Student: The target is a pentapeptide repeat-containing protein from Cyanophyceae, possibly just one domain of it, and the binder is a 70-residue minibinder.

Target sequence: MRFLFESDIISKLNLSLRGADLRNVDLRGAHLCGINLSGTNLGNANLNGADLSNADLRVVTLRGANLMLTNLSNANLSSANLGSANLMLTNLSNANLSKTHLRDADLSSAENWTEDQLSEARFCKTKLPEGCKLNPSRNCDEWQLDTLIE

Starting binder: QSSPNIIPMVGDKPDELWLAFLKKDGSFLIVKTRVDKNLNAEAIDQFSAKDEKDLEKFMKDNGLIRVSDQ

This is the structural model for those sequences.
């Protein structure tokens, strides 16, 4: 197994950091394609410019994270908490946003979104991309339970 | 190098891979993982180092070397 730990080993692993506390990590530009970060706490992490394409981000906490310019194509963000996250210029192509919490998140200038995709998420005071016709506060009445998840 | 702010490290146990994650304040989160023969890696413990000097001391104390330094 030692020979399996080459410099690109992270991209070859089915890596599970479930339950790990990665708050405030600096992952700018990180190559994390296909990584399993489900259930991980990434609060206030800096993921600017990271490649998270095809990542498993189910139930992840990304509250306050900087995801500007992040590649989230084909990522699974179902039930993730992205409250107050910066998602400007993020590539959302085919990302799964089912039950994703986007309170106060900024998706302005997000790329490759569809209205069907965004309609699966929960919004309160969310900055939606130009051209999106969804109500950016449609879920504010539901949020009292969600604030306990933090 | 696949992730500039994640440092993979190994010691004398062939099924353990350690990952140091750089934090915004210059400190590190160190995650010990167990890797099976199918390349499933699971976190089993975590530690911290306050800076690069402290990380180097942690590595020496635990017999760890950086994967890219082999």
């Amino acid at each position: 197994m030692r020979f399996l730990f080459e410099s690109d080993i992270i991209s070859k692993l089915n890596l599970s950091l479930r339950g790990a506390d990665l708050r405030n990590v600096d992952l700018r530009g990180a190559h994390l394609c296909g990584i399993n970060l489900s259930g991980t706490n990434l609060g206030n992490a800096n993921l600017n410019g990271a490649d998270l394409s095809n990542a498993d981000l189910r139930v992840v906490t990304l509250r306050g994270a900087n995801l500007m310019l992040t590649n989230l194509s084909n990522a699974n963000l179902s039930s993730a908490n992205l409250g107050s996250a910066n998602l400007m210029l993020t590539n959302l192509s085919n990302a799964n946003l089912s039950k994703t919490h986007l309170r106060d998140a900024d998706l302005s200038s997000a790329e490759n979104w569809t209205e069907d995709q965004l309609s699966e998420a929960r919004f309160c005071k969310t900055k939606l991309p130009e051209g999106c016709k969804l109500n950016p506060s449609r879920n504010c009445d539901e949020w009292q339970l969600d604030t306990l998840i933090e | 190098q696949s992730s500039p702010n994640i440092i993979p490290m190994v010691g004398d146990k062939p099924d353990e891979l350690w990952l140091a994650f750089l934090k915004k304040d210059g400190s590190f989160l160190i995650v010990k993982t167990r890797v099976d023969k199918n390349l499933n890696a699971e976190a089993i413990d975590q530690f911290s180092a306050k800076d690069e000097k402290d990380l180097e001391k942690f590595m020496k104390d635990n017999g760890l070397i950086r994967v890219s330094d082999q």

Where do they meet?

Tutor: At the target's N-terminal region, including a helix bearing Ile9 and Ile10, a strand from Asn14 to Ser16, and neighboring loops. All structures and outcomes here are computed, with no affinity measured. Each design mutates the running best, initially the starting binder, and is compared with it.

Student: What happens with glutamate in place of the binder's Asp69, a loop residue without a lasting target contact?

Tutor: Predicted binding is essentially unchanged, so the mutation is not kept. Glutamate finds no partner either.

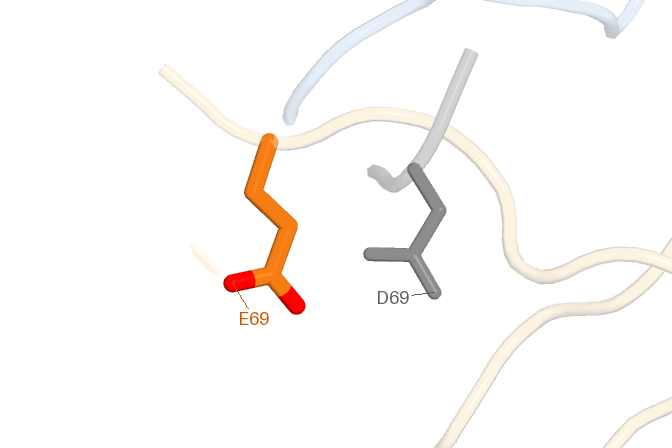
Glutamate in place of Asp69, with the old binder overlaid on the new pose; old side chains are gray, new ones orange and target residues blue, though none is near enough here. Dashes in these pictures mark polar contacts in a single prediction; the text goes by what most predictions agree on, which may be fewer bonds.

Student: Next come phenylalanine in place of Asn5, leucine in place of Glu42, glycine in place of Ala43 and alanine in place of Val67. Asn5 hydrogen-bonds to target Asp26, Glu42 grazes target Ser16, Ala43 pairs backbones with that serine, and Val67 meets target Phe5 and Glu6.

Tutor: Predicted affinity falls sharply, and no reliable pose emerges. Losing asparagine's polar group or loosening a strand with glycine could contribute, but neither is tested alone.

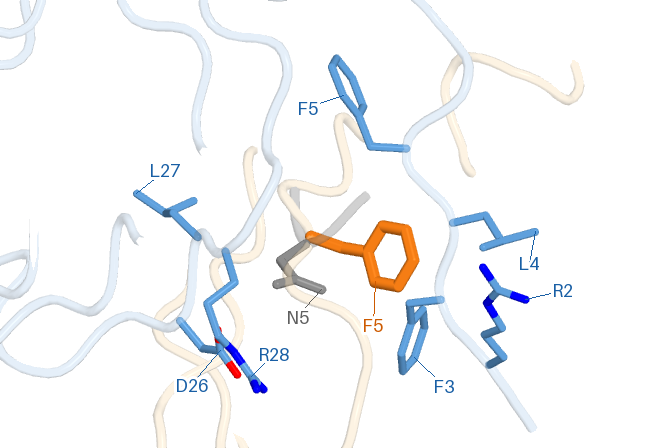
Phenylalanine in place of Asn5, with target residues including Asp26, Leu27 and Arg28.

Student: What about glutamate in place of Gln1, asparagine in place of Gly11, serine in place of Leu39 and aspartate in place of Ala41? The first two lack steady contacts. The others, in the binder's fourth strand, touch target Leu13 and pair backbones with target Asn14; Ala41 also reaches target Leu15 and Ser16.

Tutor: The calculation strongly disfavors this design. The pose shifts, and none of the new residues holds a contact. A charge facing the target's leucines is a plausible cause, though it is not isolated.

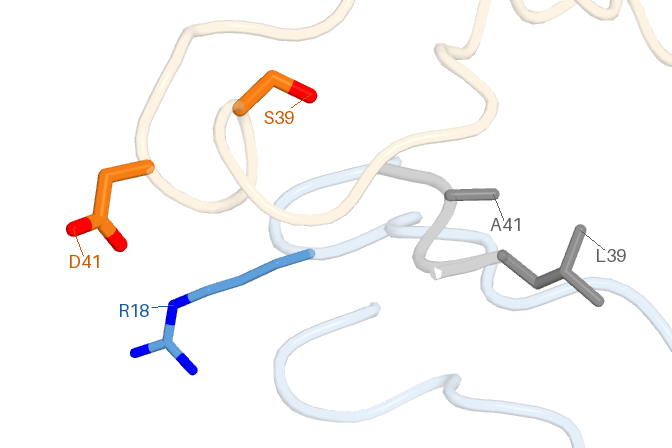
Aspartate in place of Ala41 and serine in place of Leu39, with target Arg18 and the old binder overlaid on the new pose.

Student: Now take phenylalanine in place of Leu29, methionine in place of Val35, asparagine in place of Glu42 and histidine in place of Val67. In the third strand, Leu29 touches target Leu22 and Val35 touches target Phe5; Glu42 and Val67 sit as before.

Tutor: This ranks lower. The phenylalanine additionally reaches target Ala20, the methionine stays against target Phe5, and the histidine hydrogen-bonds to that residue's backbone. These contacts do not explain the decline.

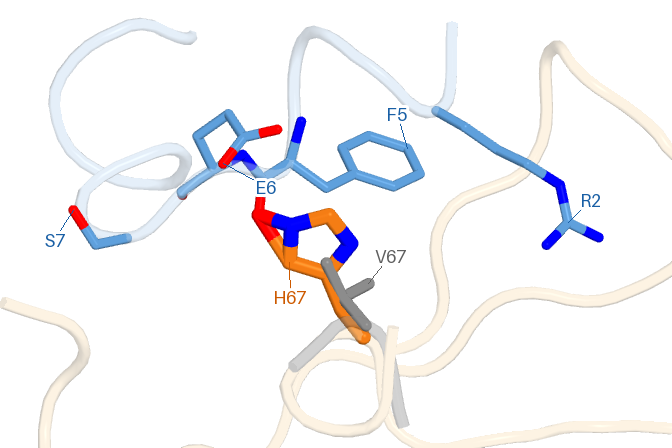
Histidine in place of Val67, with target Arg2, Phe5, Glu6 and Ser7.

Student: And isoleucine in place of Pro4, alanine in place of Pro8, arginine in place of Lys23 and methionine in place of Ala41? Pro4 skims target Arg28 through Ala30, Pro8 rests against target Ile9, Lys23 meets target Asn24 and Val25, and Ala41 faces the target's strand.

Tutor: The modelled interface deteriorates badly, leaving no trustworthy pose. Methionine may crowd the paired strands, or removing the prolines may loosen the binder's N-terminal segment.

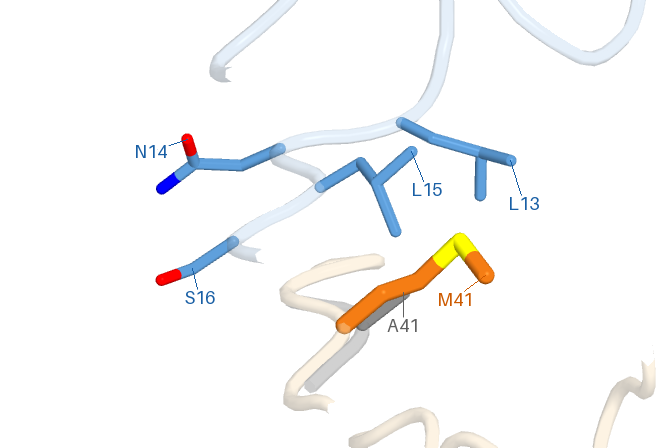
Methionine in place of Ala41, with target Leu13 through Ser16.

Student: How about glutamate in place of Asp12, in a binder loop with no stable target contact?

Tutor: It ranks about level. The longer side chain carries the same charge and still engages nothing.

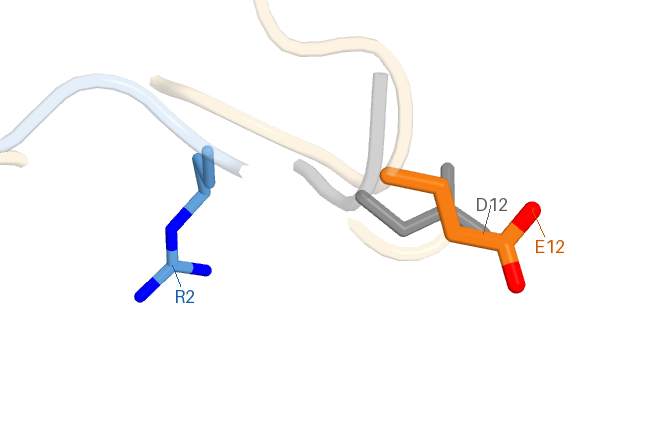
Glutamate in place of Asp12, with target Arg2.

Student: Then glutamate in place of Lys24? This loop lysine pairs backbones with target Asn24, lies against target Asn46 and hydrogen-bonds to the backbone of target Asn44.

Tutor: Predicted binding is greatly reduced. The pose moves, the glutamate lands against target Gly29, and binder Asn5 loses its bond to the backbone of target Asp26. A negative charge probably sits poorly near that aspartate and the surrounding carbonyls.

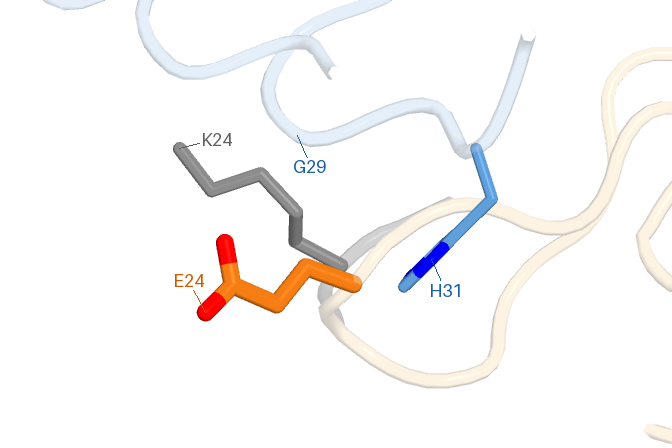
Glutamate in place of Lys24, with target Gly29 and His31 and the old binder overlaid on the new pose.

Student: What does isoleucine in place of Val67 do on its own, beside target Phe5 and Glu6?

Tutor: Predicted affinity holds steady. Isoleucine keeps those partners and adds target Ser7, apparently fitting without offering an advantage.

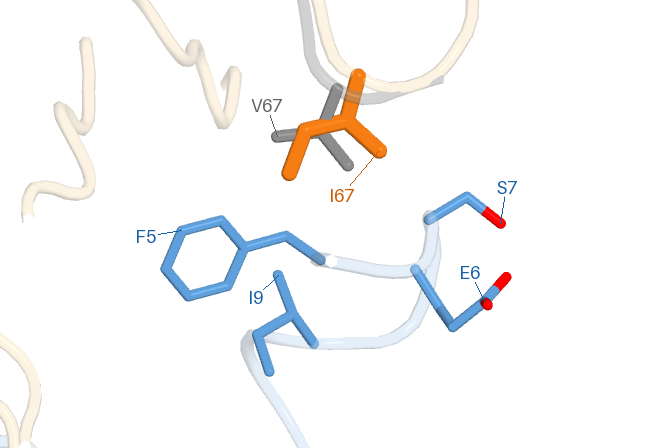
Isoleucine in place of Val67, with target Phe5, Glu6, Ser7 and Ile9.

Student: And valine in place of Pro14, which leans against target Met1 from a loop?

Tutor: The ranking hardly moves. That contact disappears, suggesting it contributes little.

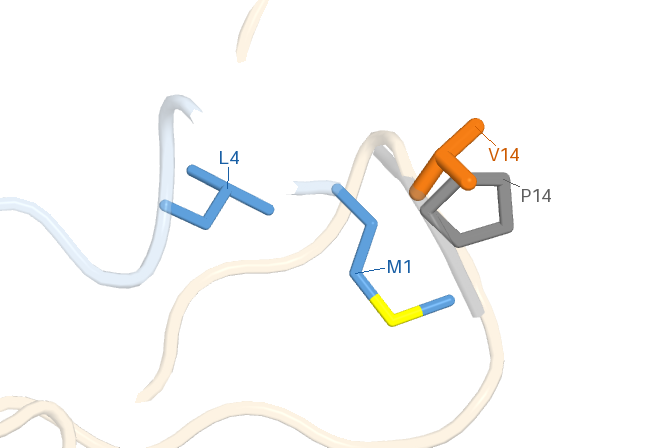
Valine in place of Pro14, with target Met1 and Leu4.

Student: Suppose we put serine in place of Ala41, whose methyl faces target Leu13 and Leu15.

Tutor: The calculation disfavors it, although the leucine contacts and backbone bonds survive. The likely cost is burying a hydroxyl, which gives up water for nonpolar neighbors.

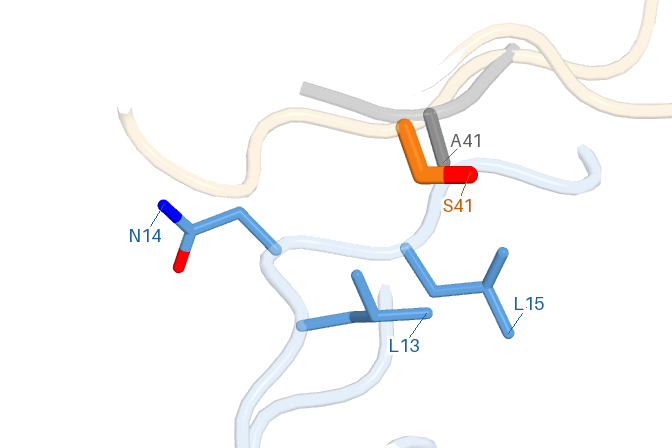
Serine in place of Ala41, with target Leu13, Asn14 and Leu15.

Student: What about serine in place of Asp12, that unengaged loop residue?

Tutor: Predicted binding stays much the same. Serine makes no steady contact, so charge here seems unimportant. The starting binder remains the running best.

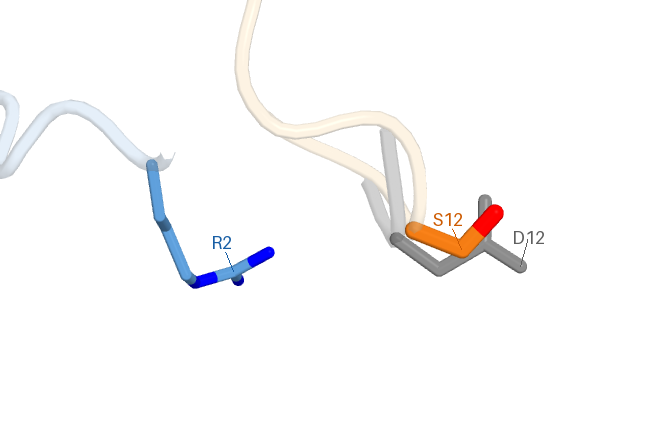
Serine in place of Asp12, with target Arg2.

Student: Next are glutamine in place of Phe21, alanine in place of Val35, asparagine in place of Asp36 and alanine in place of Val67. Phe21, in the second strand, covers target Leu17 and Leu22. Both valines touch target Phe5, while Asp36 has no regular partner.

Tutor: This ranks far lower, with no dependable pose. Stripping nonpolar surface from both patches probably weakens the fit, but the mutations cannot be separated.

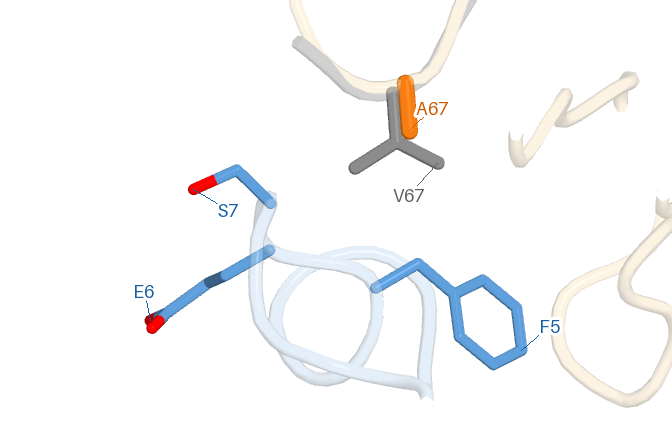
Alanine in place of Val67, overlaid on the earlier design's pose, with target Phe5, Glu6 and Ser7.

Student: And alanine in place of Leu29, which presses against target Leu22?

Tutor: Predicted binding is improved, making this the running best. Alanine only brushes target Asp21 and Leu22, while binder Gln46 now meets that aspartate. Less bulk may let the neighboring strand settle against the target's loop.

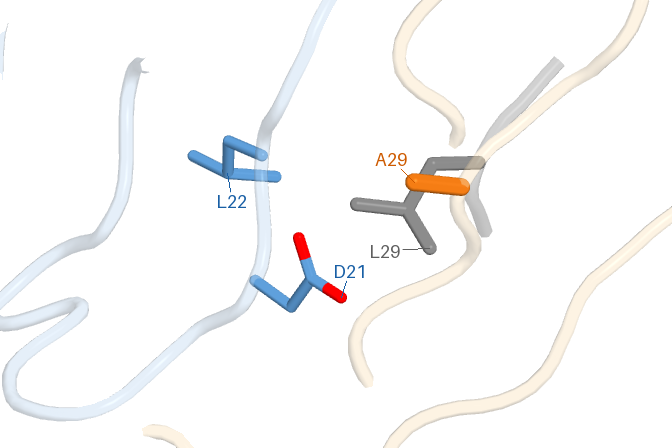
Alanine in place of Leu29, with target Asp21 and Leu22.

Student: On that background, consider lysine in place of Leu22, isoleucine in place of Val31, glycine in place of Leu39 and isoleucine in place of Val67. Binder Leu22 pairs backbones with target Asp26, and Val31 grazes target Leu17 and Leu22. Leu39 meets target Leu13 and Asn14, and Val67 touches target Phe5.

Tutor: Predicted affinity rises, and all four carry forward in the running best. Lys22 and Gly39 retain the backbone bonds, Ile31 sits against target Leu22, and Ile67 adds target Ile9. Binder Ser2 also pairs with target His31. Fuller nonpolar packing or a positive charge near target Asp26 may help, but no mutation earns individual credit; isoleucine at 67 was neutral alone earlier.

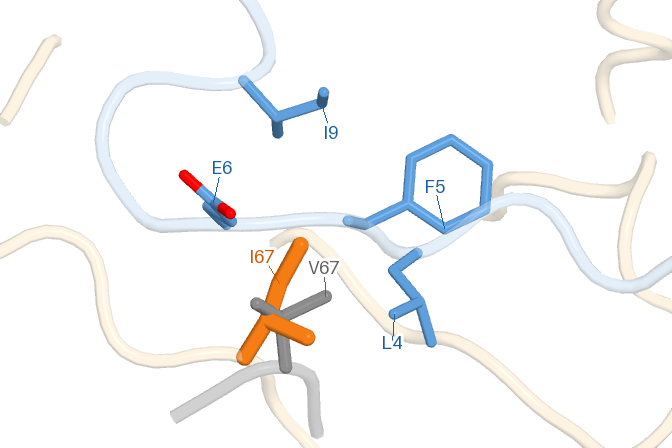
Isoleucine in place of Val67, with target Leu4, Phe5, Glu6 and Ile9.

Student: What about methionine in place of Gln1, methionine in place of Pro14, tyrosine in place of Ala41 and leucine in place of Gln46? Gln1 skims target Asp8 and His31, Pro14 now meets target Met1 through Phe3, Ala41 pairs with the target's strand, and Gln46 hydrogen-bonds to the backbone of target Asp21.

Tutor: The modelled interface deteriorates. The pose shifts, with tyrosine pairing to target Lys12 and Asn14 rather than Asn14 and Ser16. Binder Met14 loses contact, and Leu46 meets target Leu17 and Ala20 without the hydrogen bond. The bulky ring may displace the strand, though the other mutations could matter.

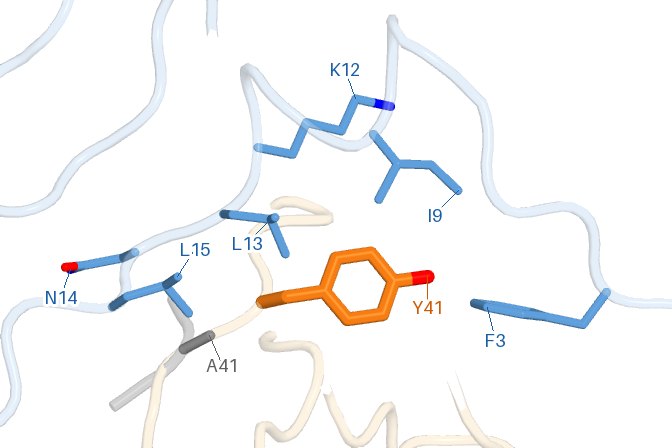
Tyrosine in place of Ala41, with target residues including Ile9 and Lys12 through Leu15.

Student: And arginine in place of Ser68, a loop residue just grazing target Ser7?

Tutor: The calculation shows no real preference, so it is not kept. Arginine merely brushes target Leu4, with no salt bridge.

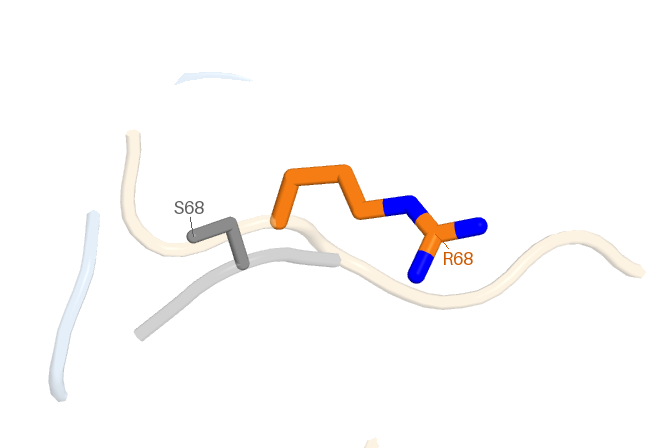
Arginine in place of Ser68, with no target residue near enough to show.

Student: Now lysine in place of Pro14, phenylalanine in place of Glu16, leucine in place of Lys24 and threonine in place of Ile67. Pro14 holds the target's N-terminus, Glu16 skims target Phe5, Lys24 meets target Asn24, Asp26 and Asn44, and Ile67 touches target Phe5 and Ile9.

Tutor: Predicted binding is about unchanged, and the running best stands. Positions 14 and 16 have no steady contact, and threonine makes only light ones. Leucine preserves the backbone pairing with target Asn24, suggesting that position 24 can do without a positive charge.

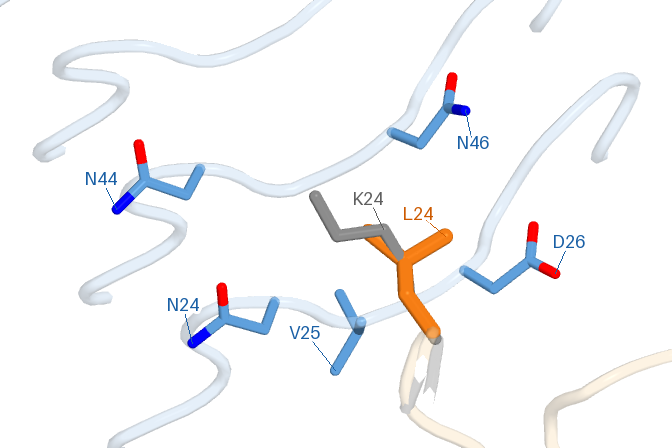
Leucine in place of Lys24, with target Asn24, Val25, Asp26, Asn44 and Asn46.

Student: What of histidine in place of Leu19, phenylalanine in place of Lys24, methionine in place of Glu42 and methionine in place of Ile67? Leu19, in the second strand, nestles against target Ile10 and Leu15; the others keep the partners already described.

Tutor: Predicted affinity drops steeply. Histidine loses target Leu15 and scarcely reaches target Ile10. Phenylalanine still pairs with target Asn24, Met42 grazes target Ser16, and Met67 loses target Phe5. A polar ring in the nonpolar center is a reasonable suspect, though untested alone.

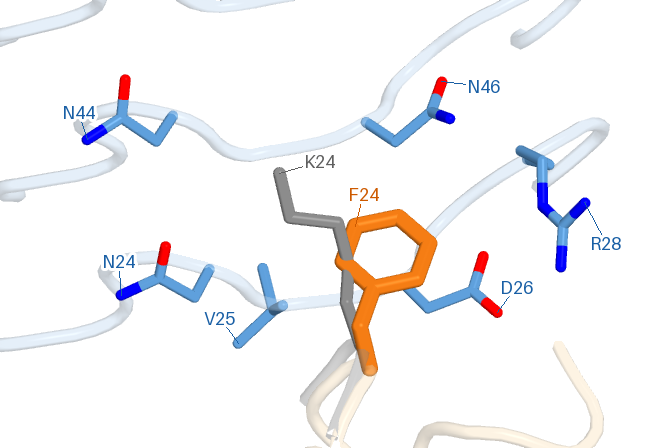
Phenylalanine in place of Lys24, with target residues including Asn24, Asp26, Asn44 and Asn46.

Student: Which design is best overall?

Tutor: The one carrying Lys22, Ala29, Ile31, Gly39 and Ile67. It ranks far above the start, with a confidently predicted interface.

Final binder: QSSPNIIPMVGDKPDELWLAFKKKDGSFAIIKTRVDKNGNAEAIDQFSAKDEKDLEKFMKDNGLIRISDQ

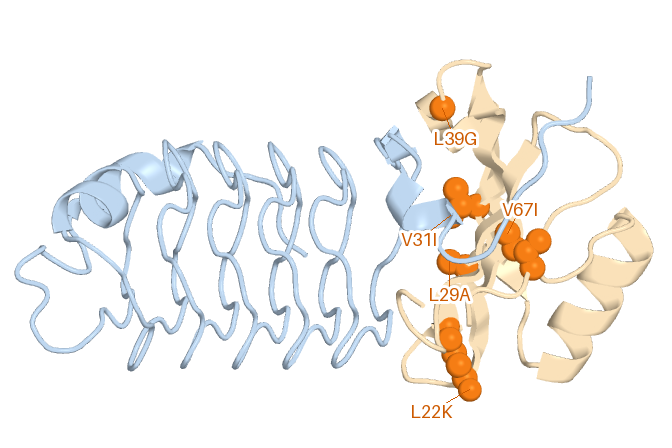
The final complex, with the target pale blue, the binder pale orange and mutated side chains as orange spheres.

Student: So what does this target want?

Tutor: The predictions favor backbone pairing around a nonpolar center. Binder positions 39, 41 and 43 pair with target Asn14 and Ser16, while 22 and 24 pair with target Asp26 and Asn24. Binder Ile6, Leu17, Leu19, Phe21, Ile31 and Val35 cover the target's nonpolar face, including Phe5, Ile9, Ile10, Leu15 and Leu22, though none was varied alone.

The clearest preferences are alanine over serine at binder position 41, alanine over leucine at 29, and lysine over glutamate at 24, where leucine also appears tolerated. Valine or isoleucine suits 67, and positions 12, 14, 68 and 69 look permissive. The calculation argues against a negative charge at 24 and a polar group at 41 and, less certainly, against bulk at 41 or polar replacements at 19 and 21.